# Side-chain swaps in a minibinder for phosphoribosyl-ATP pyrophosphatase

The target is phosphoribosyl-ATP pyrophosphatase from Actinomycetota.

Target sequence: MKTFESLFAELSEKAQTRPEGSLTVDELDKGTHFIGKKIIEEAGETWMAAEYEGADRTAEEMSQLLYHVQVMMIKHGLTLEDVYKHL

Starting binder sequence: GRLTRERAENFVRKMTARLPGELASEIFDYLVAKYDRADAAGTSDSKIAFLFLLPEVRSAVDEYLANQ

Predicted structure:
């Protein structure tokens, strides 16, 4: 089962190895503005799902939000510790 | 996730379900037109434009119903 920690390791590796066709690499190359728009989109979709679309759809949107948060972390050289220390 | 036009339309219909039909229709056209215009200009911008309008419109809907 993938966790927030194992996903971060996977995405960090993709950022380094830059495999062809990687959506993560694509987003990193598009930059902070594009990644920020994706975070806003997934946050809005999480709210929409939570209001009317049920628990399963809400969890799916939350997973997409977490993914894009991690892409932003990688874009800015942030580690898991950098984020967790503020929890 | 995918904020398709159909998904946006369904959300607006549910949000306005307790409004008089004419008012619900005006809100639907306003929000959906924003989605169409933004979608024609680019996918991320159209979704974001729609999403930023929803909270203000929802508050207006809630206020109307509270004054019913």
């Amino acid at each position: 089962m993938k966790t927030f920690e194992s996903l971060f390791a996977e995405l960090s590796e993709k950022a380094q190895t830059r495999p062809e066709g990687s959506l993560t690499v694509d987003e990193l190359d598009k930059g902070t503005h594009f990644i920020g728009k994706k975070i806003i989109e997934e946050a809005g979709e999480t709210w929409m799902a939570a209001e009317y679309e049920g628990a399963d759809r809400t969890a799916e949107e939350m997973s997409q939000l977490l993914y894009h948060v991690q892409v932003m972390m990688i874009k800015h050289g942030l580690t898991l510790e950098d984020v967790y220390k503020h929890l | 996730g995918r904020l398709t036009r159909e998904r946006a339309e369904n959300f607006v219909r549910k949000m306005t379900a307790r409004l008089p039909g004419e008012l619900a229709s005006e809100i639907f056209d306003y929000l959906v037109a924003k989605y169409d215009r933004a979608d024609a200009a680019g996918t991320s911008d159209s979704k974001i434009a729609f999403l930023f309008l929803l909270p203000e419109v929802r508050s207006a809907v809630d206020e109307y119903l509270a004054n019913q």

All structures and binding changes here are computed predictions, and none has been checked by measurement.

## Round 1: L51Q

Binder L51, in helix 3, rests against target E41 and G44. When L51Q is introduced into the starting design, predicted binding declines sharply. The variant has no reliable pose, so its contacts are unknown. Glycine leaves a shallow spot on a helix, and leucine probably covers G44 better than polar glutamine, which needs hydrogen-bond partners when buried. L51 stays.

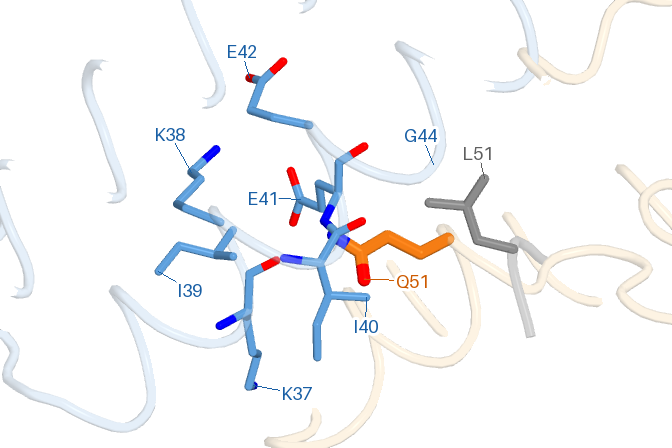
L51Q overlaid on the earlier pose, with the old side chain gray, the new one orange, and target residues including E41 and G44 blue. Only one of the repeated predictions is pictured each time, with dashes for its possible hydrogen bonds; the description keeps to bonds found in a majority of the models.

## Round 2: G1R

Binder G1, in the N-terminal loop, hydrogen-bonds through its backbone to target E42 and E61. G1R is predicted to leave the binder holding the target less tightly. No dependable pose emerges. Arginine's charge suits these glutamates, but its bulk may keep the backbone from approaching them. The swap is dropped.

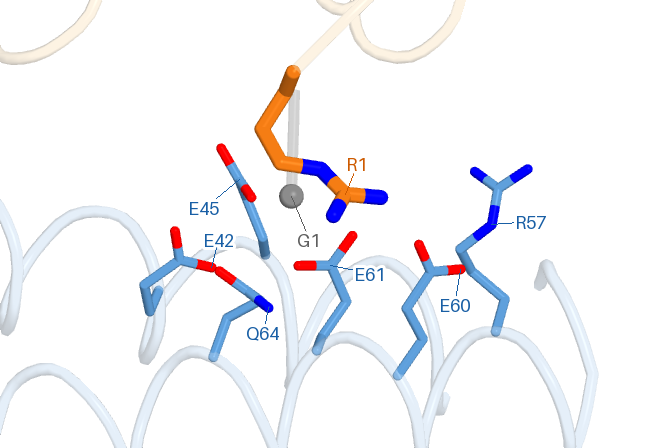
G1R overlaid on the earlier pose, near target E42, E45, R57 and E61.

## Round 3: K47F

Binder K47, in helix 3, only grazes target E41. The K47F variant's engagement with the target is expected to fade. Its placement is uncertain, but a plausible reading is that even a loosely held positive charge suits this acidic surface better than an uncharged ring. K47 is retained.

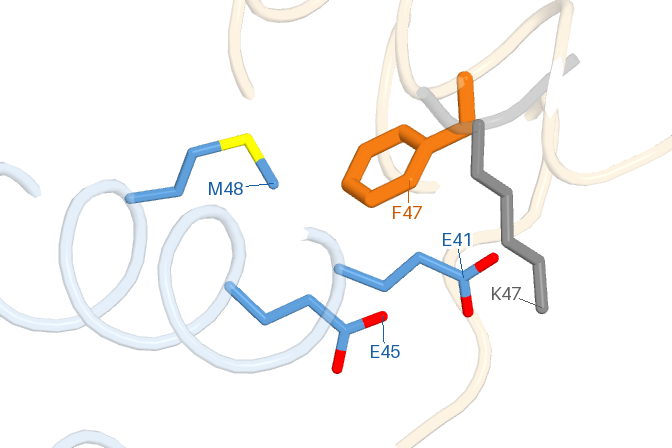
K47F beside target E41, E45 and M48.

## Round 4: G1N

This swap puts asparagine in place of binder G1, whose backbone bonds to target E42 and E61. When G1N enters the working design, modelled binding falls steeply, and the binder cannot be placed with confidence. Asparagine is smaller than arginine yet fares worse, so size alone is no explanation. The chain end may depend on glycine's backbone freedom, and G1 remains.

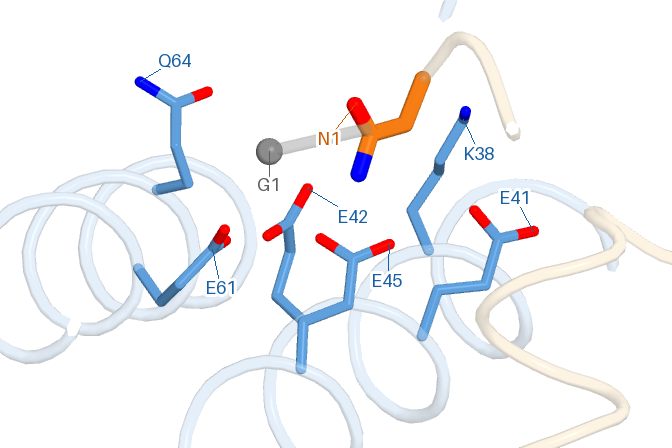
G1N overlaid on the earlier pose, near target E41, E42, E61 and Q64.

## Round 5: K14N

Binder K14, in helix 1, lies against target Y52. By prediction, K14N leaves the binder attached far less tightly. There is no trustworthy pose to inspect. Lysine's long hydrocarbon stem can lie along an aromatic ring, whereas asparagine probably falls short and is also less comfortable in a helix. The working design keeps K14.

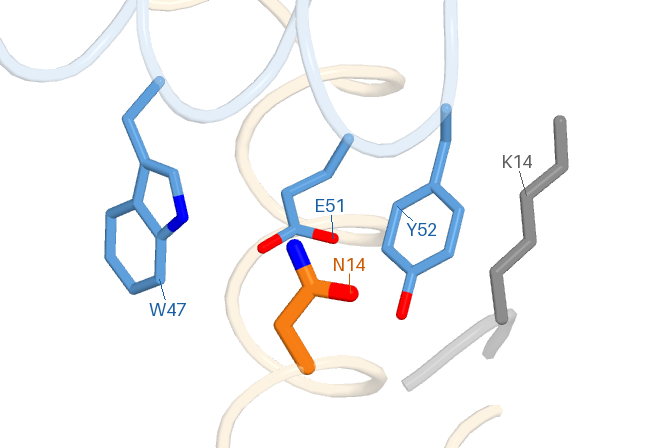
K14N overlaid on the earlier pose, with target W47, E51 and Y52.

## Round 6: R2K

Binder R2, in the N-terminal loop, makes only glancing contact with target E45 and E61. The R2K variant's computed engagement weakens, and its pose is unresolved. Charge is preserved, and the faint original contacts do little to explain the result. R2 stays.

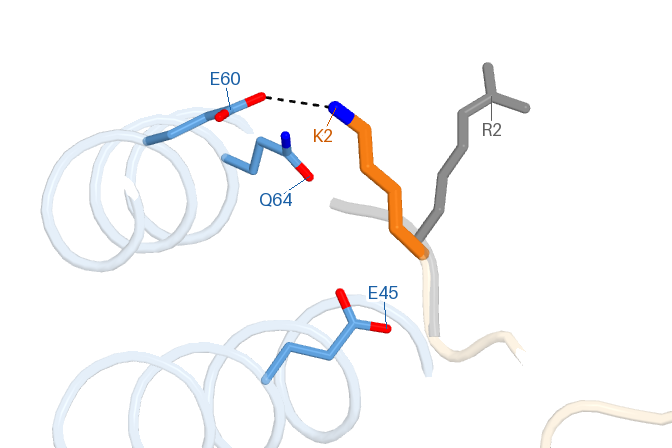
R2K near target E45, E60 and Q64.

## Round 7: R7N

Binder R7, in helix 1, forms salt bridges with target E53 and E61, close to the like charge of target R57. When R7N is introduced, predicted binding drops greatly. No convincing pose is found. Short, neutral asparagine presumably gives up the salt bridges, a loss that outweighs any relief from repulsion by R57. The swap is set aside.

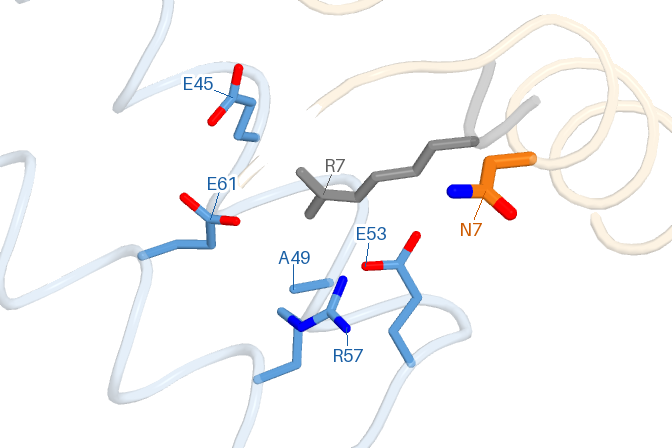
R7N overlaid on the earlier pose, with target E45, E53, R57 and E61.

## Round 8: L3H

Binder L3, in the N-terminal loop, nestles against target E45 and M48, and its backbone hydrogen-bonds to E45. L3H is expected to loosen the binder's hold considerably. The variant's contacts cannot be read reliably. Histidine's polar, rigid ring is probably a poorer neighbor for methionine and may displace the loop. L3 is kept.

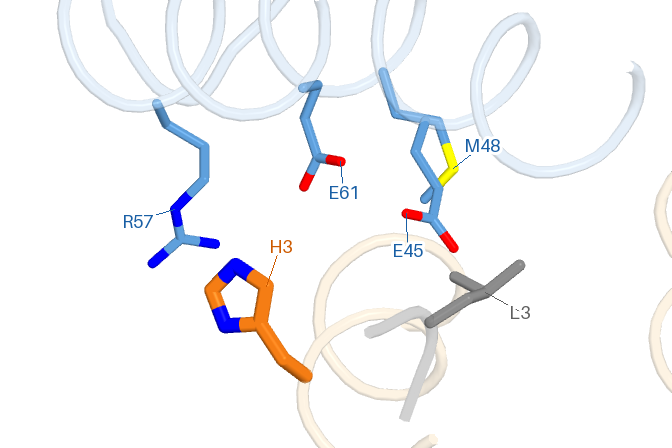
L3H overlaid on the earlier pose, with target E45, M48, R57 and E61.

## Round 9: R58K

Binder R58, in helix 3, forms a salt bridge with target E51. The R58K variant's predicted engagement intensifies greatly.

K58 keeps that bridge and also settles against target W47, E51 and Y52, while binder K14 gains a hydrogen bond to the backbone of Y52. The slimmer lysine seems to fit beside the aromatic rings while still delivering its charge. Compare R2K: the same conservative exchange can have opposite effects in different surroundings. R58K joins the working design.

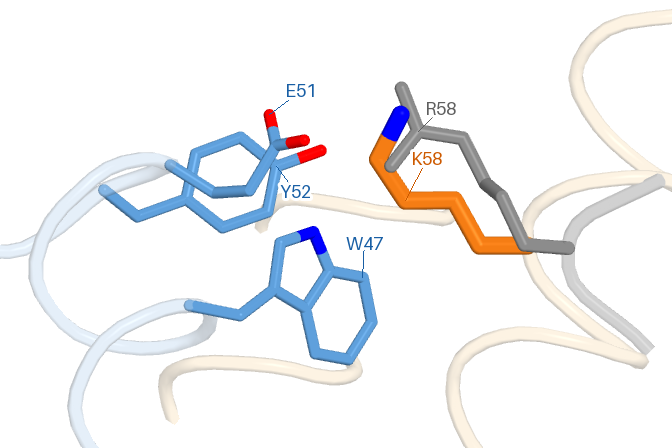
R58K beside target W47, E51 and Y52.

## Round 10: K58E

Binder K58 now touches target W47 and Y52 and pairs with E51. When K58E is made in the working design, computed binding declines steeply, with no credible pose. Reversing the charge likely turns attraction to E51 into repulsion. K58 stays.

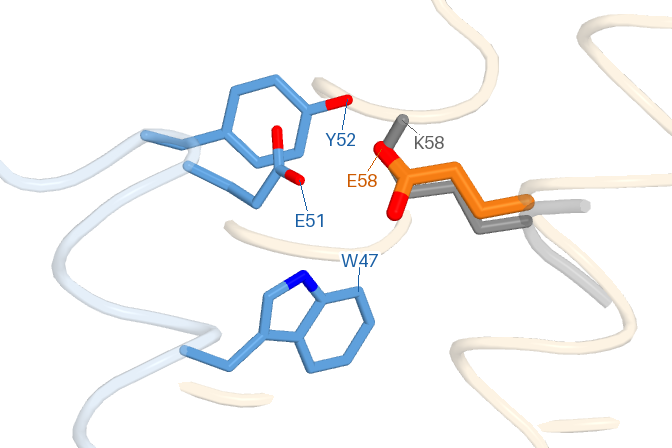
K58E overlaid on the earlier pose, with target W47, E51 and Y52.

## Round 11: A8V

Binder A8, in helix 1, has no lasting contact with the target. A8V is predicted to leave the binder holding on more tightly.

Valine makes no steady contact either, but other residues do more. Binder R7 gains a hydrogen bond to the backbone of target E45 and leans on target E53, and binder K47 gains a salt bridge to E45. The larger side chain may adjust the binder's own packing and so position these charges better. A8V is carried forward with R58K.

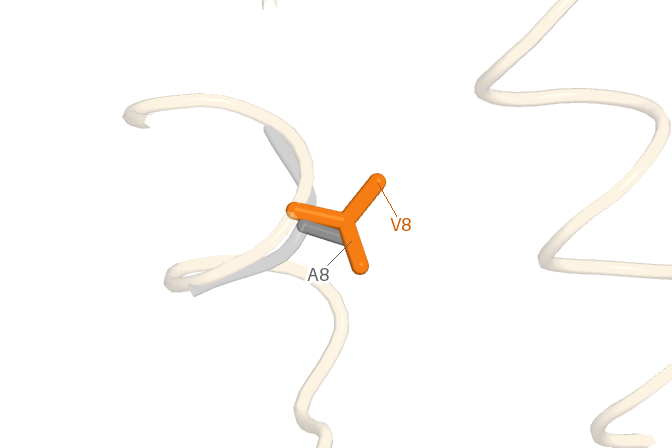
A8V, with no target residue near enough to be drawn.

## Round 12: R7H

Binder R7 now forms salt bridges with target E45, E53 and E61 and bonds to the backbone of E45. The R7H variant's modelled engagement fades drastically, and its position on the target is unclear. Histidine is short and mostly neutral, so, like asparagine, it probably cannot span this cluster of glutamates. R7 remains.

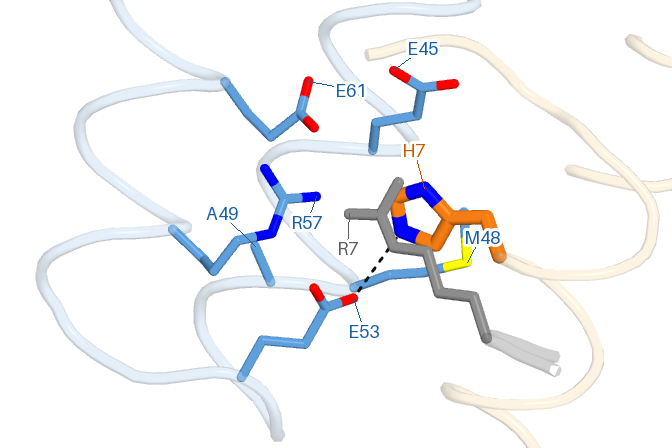
R7H among target E45, E53, R57 and E61.

## Round 13: S46A

Binder S46, in helix 3, makes no persistent contact with the target. When S46A is introduced, predicted binding improves. Alanine also lacks a steady target partner, so contacts do not explain the gain. It favors helices more than serine does and may stabilize helix 3. The working design now carries A8V+S46A+R58K.

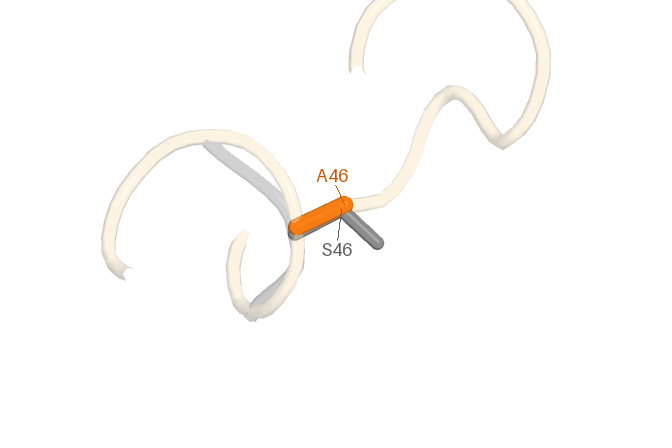
S46A, with no target residue close enough to appear.

## Round 14: S44D

Binder S44, in helix 3, sits against target K37 and hydrogen-bonds to target E41. S44D is expected to leave the binder bound much less tightly.

D44 still touches K37 and gains a salt bridge with target K38, but it puts a negative charge beside E41 where the hydrogen bond used to be. That exchange apparently costs more than the new bridge repays, which is why every neighbor of an added charge deserves a look. S44 is retained.

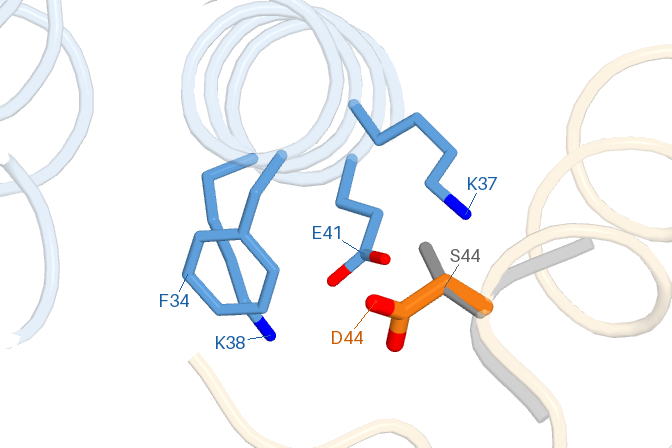
S44D with target F34, K37, K38 and E41.

## Round 15: F11H

Binder F11, in helix 1, is cradled by target W47, M48, E51 and Y52. The F11H variant's predicted engagement falls off sharply.

H11 reaches only M48 and Y52. Binder L54 and K58 lose contact with W47, and binder R7 loses its bond to the backbone of target E45. New packing by binder R7, L51 and F52 does not compensate. The smaller, more polar ring probably underfills this patch and unsettles its neighbors. The swap is dropped.

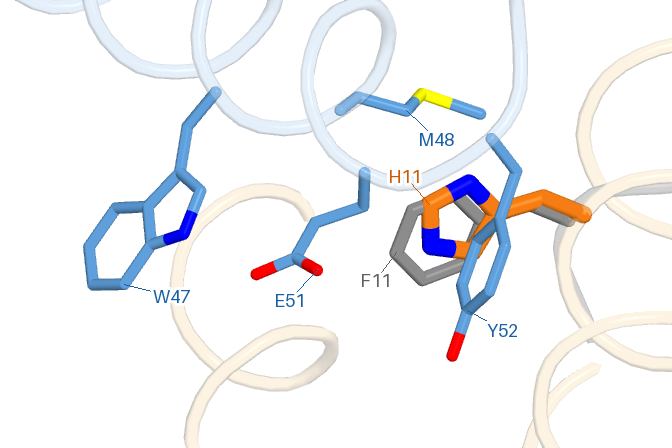
F11H against target W47, M48, E51 and Y52.

## Round 16: F11L

Here leucine replaces binder F11, which contacts target W47, M48, E51 and Y52. When F11L enters the working design, modelled binding declines heavily, and no reliable pose results. Leucine is hydrophobic too, which suggests that phenylalanine's size and flat aromatic face matter as well. F11 stays.

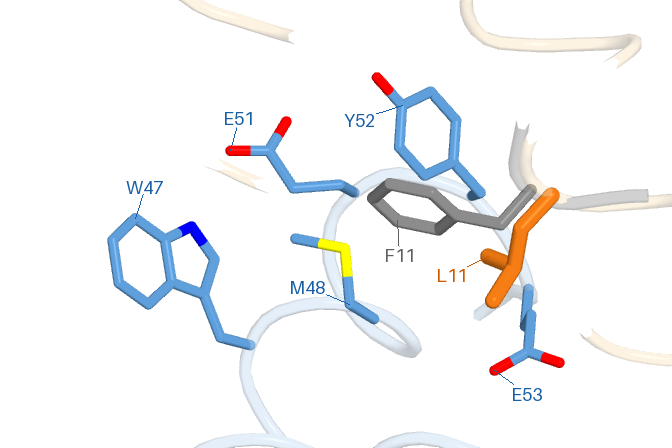
F11L with target W47, M48, E51, Y52 and E53.

## Round 17: F11V

Valine now takes the place of binder F11 at the same patch around target W47 and Y52. F11V is computed to leave the binder holding far less tightly.

V11 touches target M48, Y52 and E53 but misses W47 and E51. Binder K58 slips off Y52 and binder R7 loses its bond to the backbone of target E45, although R7 and binder L51 add some packing. Valine seems too small to stand in for a broad nonpolar ring. F11 is kept.

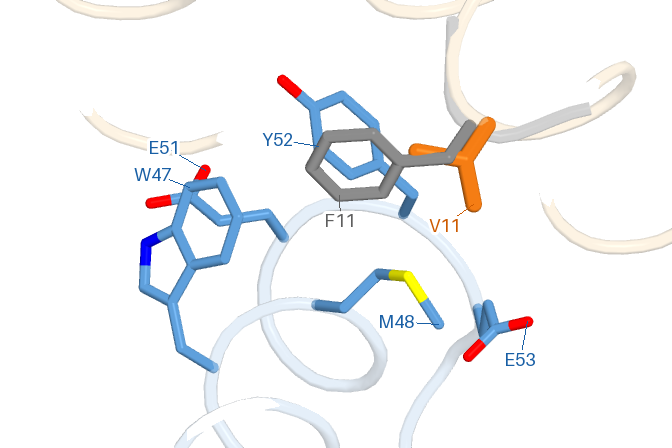
F11V with target W47, M48, E51, Y52 and E53.

## Round 18: L51P

Binder L51 covers target E41 and G44 from within helix 3. The L51P variant's engagement is predicted to fade severely, and its pose is uncertain. As with glutamine, leucine's nonpolar cover is probably lost. Proline also lacks the backbone NH that a helix uses for hydrogen bonding and may introduce a kink. L51 remains.

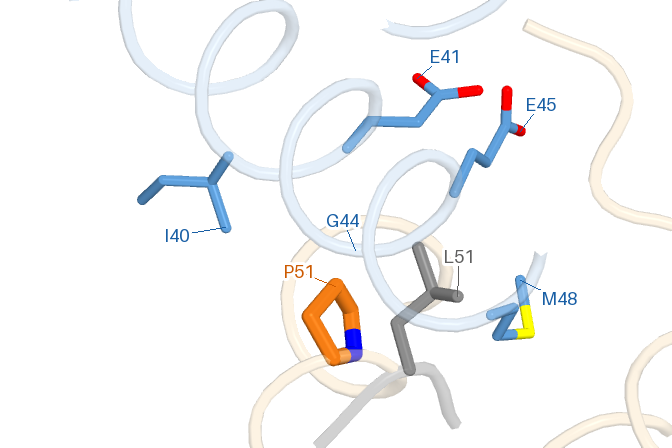
L51P near target I40, E41, G44 and E45.

## Round 19: K47H

In the working design, binder K47 lies along target E41 and forms salt bridges with E41 and E45. When K47H is introduced, predicted binding declines sharply. H47 keeps no steady contact with the target. As with phenylalanine, the likely problem is the loss of a positive charge on a long, flexible arm. The swap is set aside.

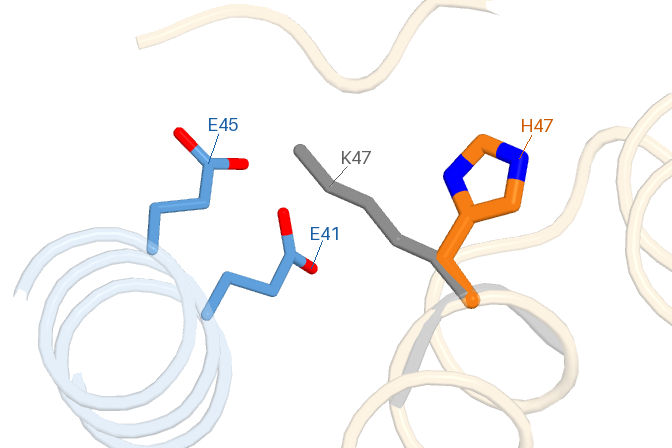
K47H beside target E41 and E45.

## The resulting design: A8V+S46A+R58K

The best design of the series carries A8V+S46A+R58K. It has a confidently modelled interface and is predicted to bind far better than the start.

Final binder sequence: GRLTRERVENFVRKMTARLPGELASEIFDYLVAKYDRADAAGTSDAKIAFLFLLPEVKSAVDEYLANQ

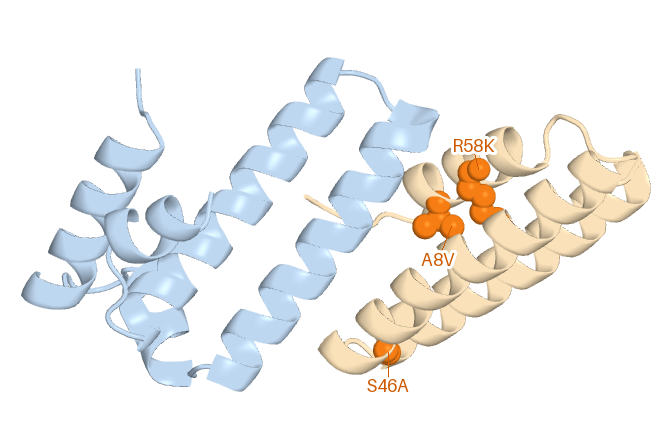
The whole final complex, with the target pale blue, the binder pale orange, and the side chains changed by A8V+S46A+R58K as orange spheres.

## What this target wants from a binder

The predictions favor long, positive side chains facing the target's glutamates. Binder R7 spans target E45, E53 and E61, and binder K47 pairs with target E41 and E45. At binder position 58, lysine is preferred to arginine, combining the bridge to target E51 with packing against W47 and Y52.

They also favor close nonpolar cover of target W47, M48 and Y52. Binder position 11 does best with phenylalanine, supported by binder L3 and the long side chain of K14, while binder L51 covers target G44. Binder M15, D45, I48, F52, L54 and P55 also contact the target, but no swap tests them.

At the edges, small residues are preferred: glycine at binder position 1 for its backbone bonds, and serine at 44 for its bond to target E41. Away from direct contact, binder V8 and A46 help, possibly by supporting the fold.

The predictions argue against acidic residues next to target E41 or E51, neutral replacements for the salt-bridging residues, smaller or more polar side chains at the packing positions, and proline at binder position 51.